The binder covers a broad surface of the catalytic domain of rat tyrosine-protein phosphatase non-receptor type 1 (PTP1B), made mostly of loops with helices alongside. It is a 94-residue minibinder that presents its second and third helices to this surface.

Target sequence: MEKEFEQIDKAGNWAAIYQDIRHEASDFPCRIAKLPKNKNRNRYRDVSPFDHSRIKLHQEDNDYINASLIKMEEAQRSYILTQGPLPNTCGHFWEMVWEQKSRGVVMLNRIMEKGSLKCAQYWPQKEEKEMVFDDTNLKLTLISEDVKSYYTVRQLELENLATQEAREILHFHYTTWPDFGVPESPASFLNFLFKVRESGSLSPEHGPIVVHCSAGIGRSGTFCLADTCLLLMDKRKDPSSVDIKKVLLEMRRFRMGLIQTADQLRFSYLAVIEG

Starting binder: MSKLLKLFFEFVRRLSKKYGLSEDQFEELESRFERNYDYLLDNPNATQEDVILYMVDYFKQRFGKSFKGGGLEEAVEEIKNLLRYVVENKKELL

Structure prediction before any mutation:
């Protein structure tokens, strides 16, 4: 892996390697995402979940959310990748978290980036100002917030108002991905990944962790690719047998467009190498 | 709205009218061009080839069947010409 990285870097071939991945990536139907009734549930019309891997909301009215289940069989880890919630889909987002029994949510973007809103404010910012999602009958309360230099961990309480059952949800917010480009070093990103792991939020006893950025494919793809590759390196007797490109192509069978730039691909290699 | 986003949205509208794209196709293409704007911001050293590859293969894959009677190569060339202009004038447009 390090030898492959150095060869690509010396030759300046990152764009070509990324283009090969784009050409080889799976293409599956997204008919449900494209239904007219779902238009206002998609942040980007060109980023849609495949029909075969989409998360279905447990309701009879409209079960659509822009979210995909990424099931990595060998690594034995699953992720839900989704877009940053829209103002009208925050209730759907928390319904998914509830129904899928997720313990954690990973947010890799800021609400505002590049002068634009990239995500709705879908969690409460003050303990005394809980959020109620009338459309999905859920209540969300901020219990605590631990602000670090490059990420924030929030403890949230999600309550199903029909049953009065409540759960703790951990919100891991990576706050320092630059507006332009990729981080200079993977160190803080890796430390963030390890904090998510240490929380137990990725454990198989919980439902899949929910991971999002703005579109739910670039930074989110980087997070999941790094986690899966590091898991495979630990599982295999020969860690050098882990092929990042093959892992990414397997992940792209479940959601389109994972890793959005050649620079994000290069950053993913760096994160795995340093991890 | 930035100069570049205005340019992209005006281009997509003209292209959609010229080649008879449906409203859904227009909106999908508009969304892709908006993300191309983010791509250009995220990759300040992107070459013409990088920017063109980001858009042209996507366009052919998603809209190629809409051009059964021809015109696909003309539409692709218009996209390439726009993106060459954008890269050459990146500082002014961003």
């Amino acid at each position: 892996m390090e030898k492959e990285f150095e060869q690509i870097d010396k030759a300046g071939n990152w764009a070509a390697i990324y283009q090969d991945i784009r050409h080889e990536a799976s293409d599956f139907p997204c008919r449900i995402a494209k239904l007219p009734k779902n238009k206002n549930r998609n942040r980007y019309r060109d980023v849609s979940p495949f029909d075969h891997s989409r998360i279905k909301l447990h309701q009879e009215d409209n079960d659509y959310i822009n979210a995909s289940l990424i099931k990595m069989e060998e690594a034995q880890r699953s992720y839900i990748l989704t877009q940053g919630p829209l103002p009208n889909t925050c209730g759907h987002f928390w319904e998914m978290v509830w129904e899928q029994k997720s313990r954690g949510v990973v947010m890799l973007n800021r609400i505002m980036e590049k002068g634009s809103l990239k995500c709705a404010q879908y969690w409460p910012q003050k303990e005394e100002k809980e959020m109620v999602f009338d459309d999905t009958n859920l209540k969300l309360t901020l219990i605590s917030e631990d602000v670090k230099s490059y990420y924030t961990v929030r403890q949230l309480e999600l309550e199903n108002l029909a049953t009065q059952e409540a759960r703790e949800i951990l919100h891991f917010h990576y706050t320092t991905w630059p507006d332009f480009g990729v981080p200079e070093s993977p160190a803080s990103f890796l430390n963030f990944l390890f904090k998510v792991r240490e929380s137990g939020s990725l454990s198989p006893e919980h439902g899949p962790i929910v991971v999002h950025c703005s579109a739910g494919i670039g930074r989110s793809g980087t997070f999941c690719l790094a986690d899966t590759c590091l898991l495979l390196m630990d599982k295999r007797k020969d860690p050098s047998s882990v092929d990042i490109k093959k892992v990414l192509l397997e992940m792209r069978r479940f959601r389109m467009g994972l890793i959005q730039t050649a620079d994000q691909l290069r950053f993913s290699y760096l994160a795995v190498i340093e991890g | 709205m930035s100069k570049l986003l205005k340019l992209f949205f005006e281009f997509v509208r003209r292209l959609s009218k010229k080649y008879g794209l449906s409203e859904d196709q227009f909106e999908e293409l508009e969304s892709r061009f908006e993300r191309n704007y983010d791509y250009l911001l995220d990759n300040p050293n992107a070459t013409q080839e990088d920017v063109i590859l980001y858009m042209v293969d996507y366009f052919k894959q998603r809209f190629g069947k809409s051009f059964k009677g021809g015109g696909l190569e003309e539409a692709v060339e218009e996209i390439k010409n726009l993106l060459r202009y954008v890269v050459e004038n990146k500082k002014e447009l961003l």

All structures and binding effects described here are computed, not measured. Each candidate introduces mutations into the template, the best binder design up to that point, and is compared with it.

What happens when helix 3 changes glutamine 48 to glutamate, and tyrosine 54, tyrosine 58 and glutamine 61 each to tryptophan?

Prediction: The candidate is a better predicted binder and becomes the template. Tyr54 and Gln61 only graze the target, whereas Trp54 hydrogen-bonds to the backbone of target Gln260, and Trp61 does so to Ala25 while resting against Ser26 and Asp27. Position 58 loosens its contact with target Asp46, and position 48 makes no lasting contact either way. Tryptophan's broad ring and hydrogen-bond donor may suit these loops, though no mutation is tested alone.

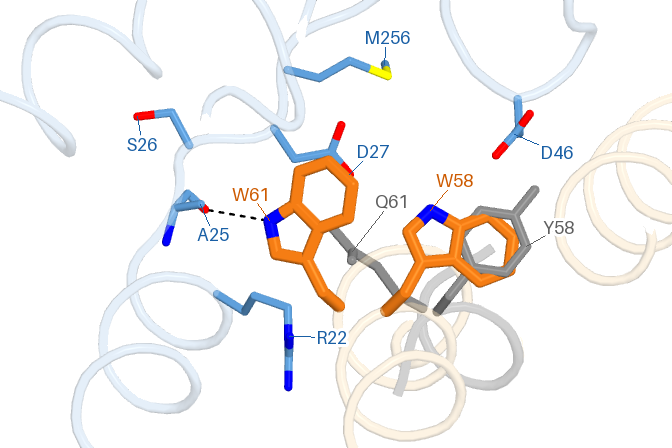
Glutamine 61 and tyrosine 58 to tryptophan near target Arg22, Ala25, Ser26, Asp27 and Asp46, with old side chains gray, new ones orange and target residues blue. In every panel, a dashed line is a polar contact in that particular model; the description keeps to bonds found in a majority of the models.

How does the binder fare with serine 31 to asparagine and aspartate 38 to glutamine in helix 2, plus tryptophan 54 to tyrosine and arginine 62 to histidine in helix 3?

Prediction: The calculation strongly disfavors this candidate and finds no reliable placement for it. In the template, Ser31 hydrogen-bonds to target Arg45 and Asp46, and Trp54 to Gln260, while Asp38 and Arg62 form salt bridges with target Lys118 and Asp27. Any of these could be the costly one to disturb.

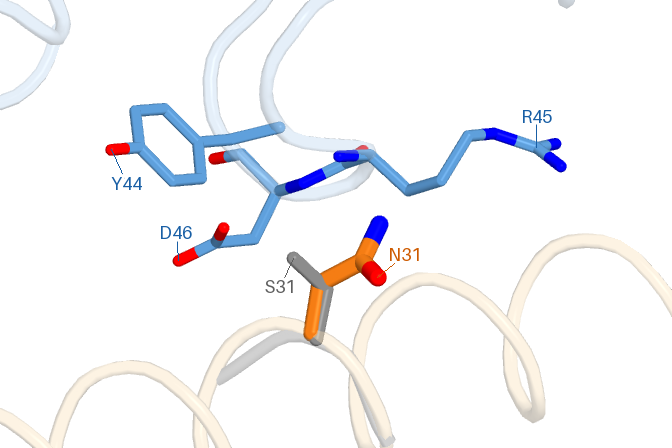
Serine 31 to asparagine, overlaid on the template's pose, beside target Tyr44, Arg45 and Asp46.

What follows from leucine 53 to glutamate and tryptophan 54 to phenylalanine, neighbors in helix 3?

Prediction: The pair is predicted to be deleterious. Leu53 contacts target Arg22 through a backbone hydrogen bond, and Trp54 bonds to the Gln260 backbone. Phenylalanine lacks a side-chain donor, and glutamate puts charge at a hydrophobic position. Either could matter, but the new contacts are uncertain.

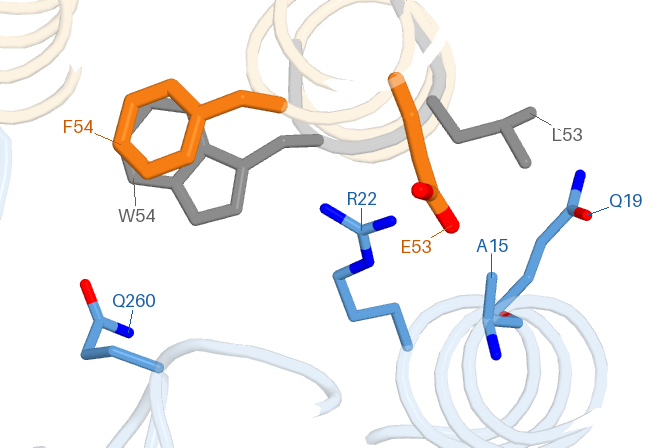
Leucine 53 to glutamate and tryptophan 54 to phenylalanine, with target Ala15, Gln19, Arg22 and Gln260.

What is the effect of asparagine 36 to leucine and aspartate 42 to serine in helix 2?

Prediction: This candidate is more likely to bind, by the model, and both mutations carry forward. Ser42 gives up the salt bridge to target Lys114 but still lies against it and keeps a backbone hydrogen bond with Gly181. Neither residue at 36 engages the target steadily. Elsewhere, binder Leu53 gains contact with target Ala15 and Tyr18, and Trp61 trades Ser26 for Arg22, so a small repositioning may contribute.

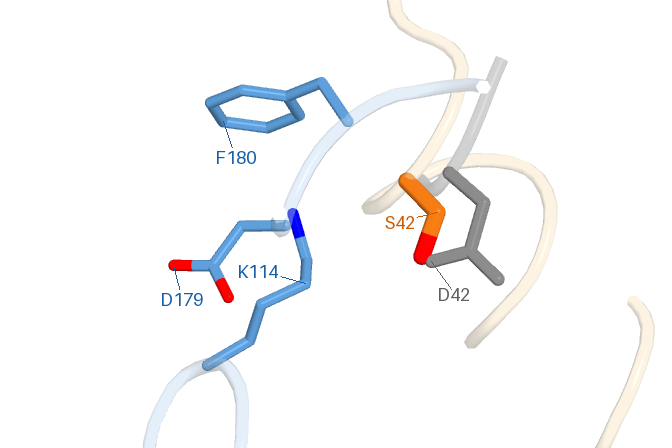
Aspartate 42 to serine near target Lys114, Asp179 and Phe180.

Does phenylalanine 63 to isoleucine, in helix 3, make a difference?

Prediction: The mutation is predicted to be beneficial and joins the template. Neither side chain has a persistent contact with the target, so the interface does not explain the gain.

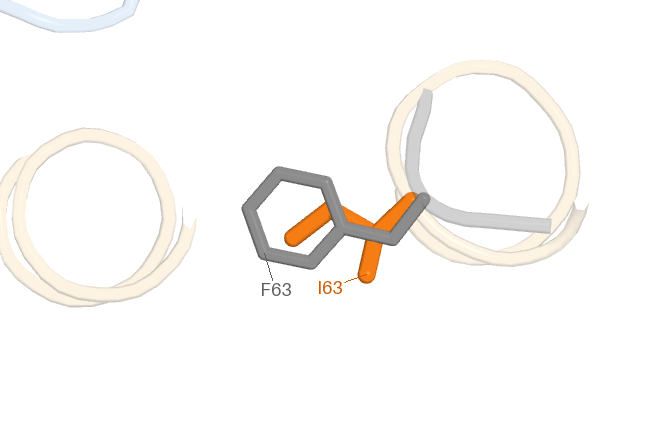
Phenylalanine 63 to isoleucine, with no target residue close enough to show.

What about serine 31 to lysine in helix 2?

Prediction: The candidate is far less likely to bind, by the model, and has no dependable pose. Ser31 nestles against target Arg45 and Asp46, hydrogen-bonding to the backbone of both. Lysine could in principle pair with Asp46, but the space probably suits only a small side chain, which would also fit the earlier asparagine result.

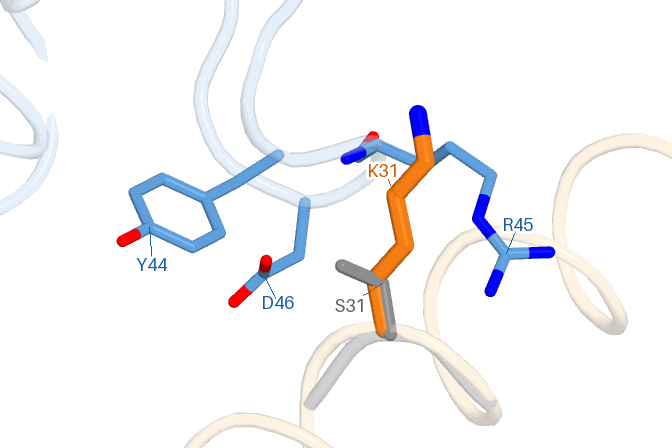
Serine 31 to lysine, overlaid on the template's pose, beside target Tyr44, Arg45 and Asp46.

How do leucine 5 to lysine (helix 1), glutamate 28 to aspartate and arginine 32 to leucine (helix 2), and tryptophan 61 to glutamate (helix 3) perform together?

Prediction: They give a much poorer predicted binder, whose position is unresolved. Leu5 has no steady target contact, but Glu28 forms a salt bridge with target Lys34, Arg32 with Asp46, and Trp61 covers Arg22, Ala25 and Asp27. Shortening one partner, removing another's charge and placing an acid near Asp27 are all plausible costs.

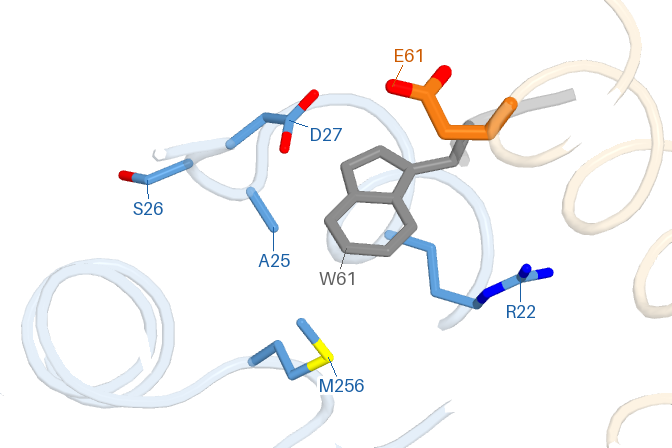
Tryptophan 61 to glutamate among target Arg22, Ala25, Ser26 and Asp27.

What does valine 51 to alanine do in helix 3?

Prediction: The calculation favors it, and Ala51 is kept. The position makes no steady target contact before or after. Alanine generally suits helices better than valine, so the benefit may arise within the binder.

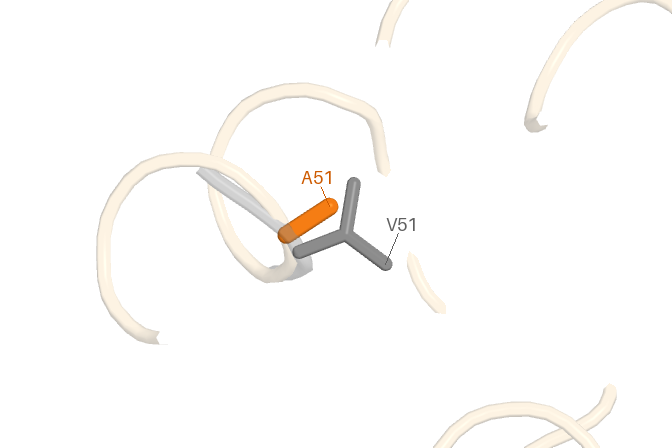
Valine 51 to alanine, with no target residue within drawing range.

What comes of arginine 35 to alanine in helix 2 with leucine 53 to phenylalanine in helix 3?

Prediction: The combination is predicted to be severely deleterious, leaving no trustworthy pose. Arg35 lies against target Tyr44, pairs with Asp46 and hydrogen-bonds to Gln260, a reach alanine cannot match. Leu53 fits against target Ala15, Tyr18 and Gln19, where a ring may be too bulky. Their separate effects are unknown.

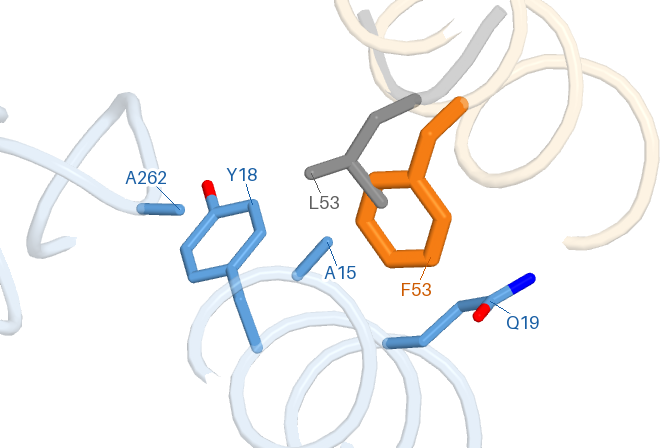
Leucine 53 to phenylalanine, overlaid on the template's pose, near target Ala15, Tyr18, Gln19 and Ala262.

How does arginine 32 to leucine, in helix 2, behave alone?

Prediction: It is strongly disfavored by the calculation. Arg32 sits close to the like charge of target Arg22 but forms a salt bridge with Asp46, which leucine merely brushes. Binder Glu30 and Glu34 also lose their salt bridges to target Arg45, although Asp24 gains one with target Lys34. Arginine's pairing with Asp46 apparently outweighs the nearby repulsion.

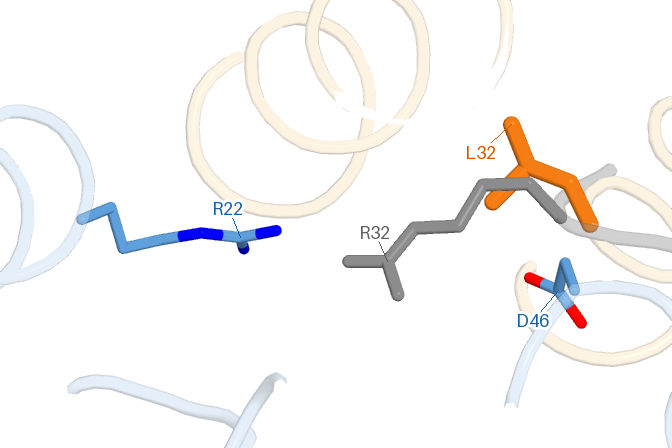
Arginine 32 to leucine near target Arg22 and Asp46.

What happens with tryptophan 58 to glutamate and arginine 62 to leucine in helix 3?

Prediction: The result is a far poorer predicted binder that cannot be placed with confidence. Trp58 only skims target Arg22 and Asp46, while Arg62 pairs with Asp27. Removing a positive charge and adding a negative one near these aspartates may be unfavorable.

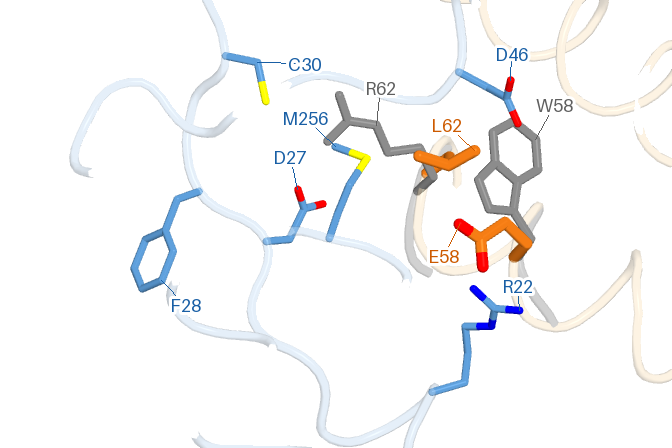
Arginine 62 to leucine and tryptophan 58 to glutamate, overlaid on the template's pose, near target Arg22, Asp27 and Asp46.

What if helix 2 takes arginine 32 to lysine and serine 42 to alanine, while helix 3 takes glutamate 49 to glutamine and aspartate 57 to tryptophan?

Prediction: Binding becomes much less likely, by the model, and the pose is uncertain. In this template Ser42 hydrogen-bonds to target Lys114 and Asp57 to Gln19, while Glu49 hardly reaches Ala15. Alanine removes a hydroxyl, tryptophan adds considerable bulk, and lysine may not reproduce arginine's grip on target Asp46. No single cause can be picked out.

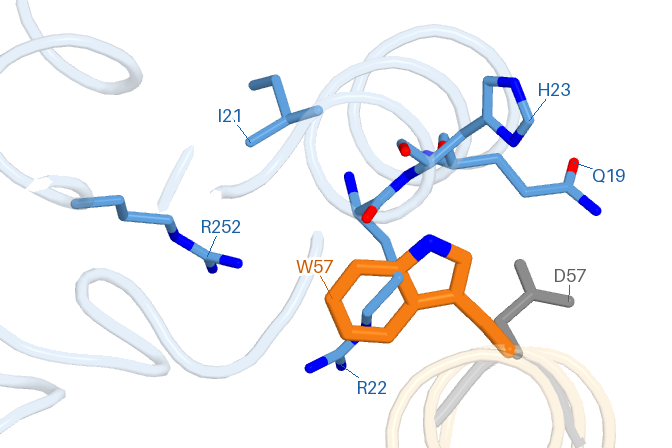
Aspartate 57 to tryptophan, overlaid on the template's pose, near target Gln19, Arg22 and His23.

How does glutamate 30 to tyrosine in helix 2 compare?

Prediction: This mutation is predicted to be deleterious. Glu30 lies against target Arg45 in a salt bridge, whereas tyrosine finds no stable contact, and binder Glu34 loses its own bridge to Arg45. That arginine seems to prefer an acidic partner here.

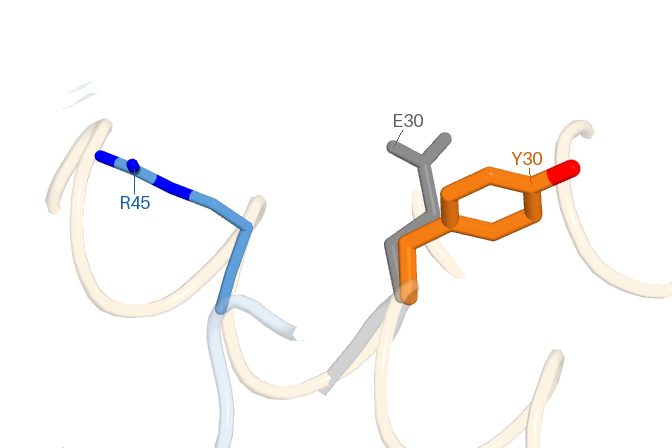
Glutamate 30 to tyrosine beside target Arg45.

What results from serine 31 to asparagine in helix 2 with leucine 53 to valine in helix 3?

Prediction: The calculation heavily disfavors the pair and settles on no reliable pose. Asparagine may crowd target Arg45 and Asp46 where serine fits, and the shorter valine may fall short of Ala15, Tyr18 and Gln19. Neither is isolated here.

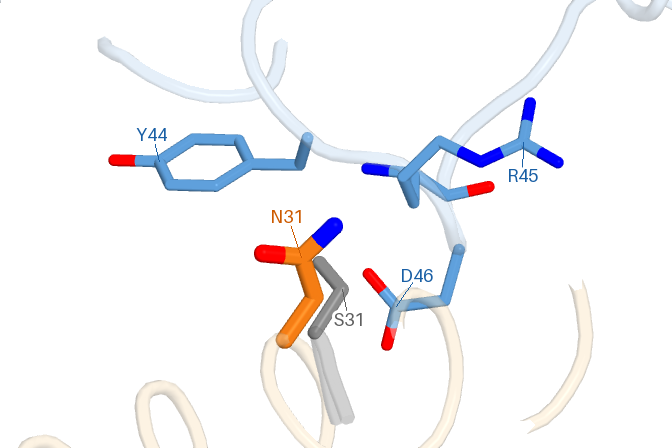
Serine 31 to asparagine against target Tyr44, Arg45 and Asp46.

What is the effect of arginine 62 to valine in helix 3?

Prediction: The candidate is a much poorer predicted binder. The salt bridge to target Asp27 disappears, and valine makes no lasting contact. Binder Glu30 and Glu34 also release target Arg45, despite new contacts from Leu41 to target Lys114 and Ser42 to Asp179. Arg62 may therefore help hold the whole binder in position, consistent with the histidine and leucine candidates.

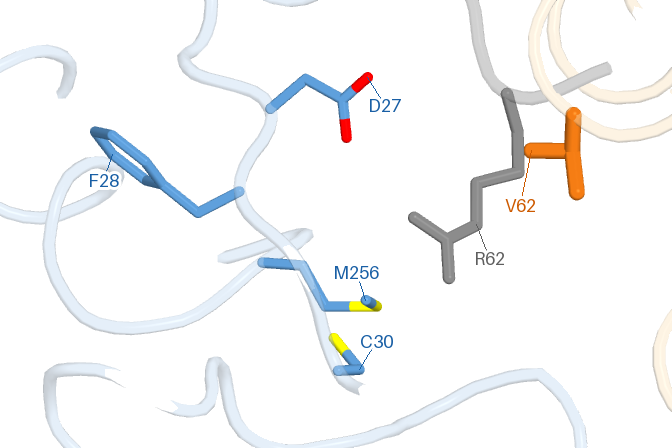
Arginine 62 to valine near target Asp27, Phe28, Cys30 and Met256.

The best design is the template completed by valine 51 to alanine. It also carries Leu36, Ser42, Glu48, Trp54, Trp58, Trp61 and Ile63, and is a far better predicted binder than the start, with a confidently modelled interface.

Final binder: MSKLLKLFFEFVRRLSKKYGLSEDQFEELESRFERLYDYLLSNPNATEEDAILWMVDWFKWRIGKSFKGGGLEEAVEEIKNLLRYVVENKKELL

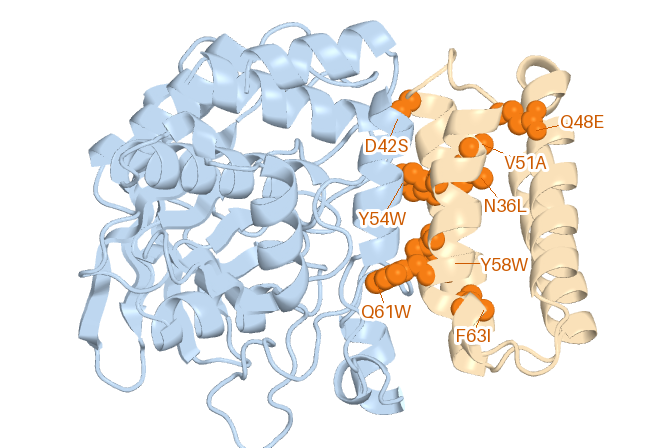
The final complex, with the target pale blue, the binder pale orange and side chains that differ from the start as orange spheres.

Against this target, the predictions favor small, polar Ser31 at the target's Arg45–Asp46 loop, with Arg32 reaching Asp46, Glu30 pairing with Arg45, and Arg62 pairing with Asp27. Single mutations support each of these choices. Less directly, they favor Arg35 at target Asp46, acidic side chains facing target Lys34, Lys39 and Lys118, and Ser42 beside Lys114. Along helix 3, they favor leucine at 53 against the target's Ala15–Gln19 stretch, aspartate at 57 for Gln19, and tryptophans at 54 and 61 for Gln260 and the Arg22–Asp27 region. Away from the interface, Ala51 and Ile63 are preferred. The changes to avoid, by the model, are enlarging position 31 and putting uncharged side chains at 30, 32 or 62.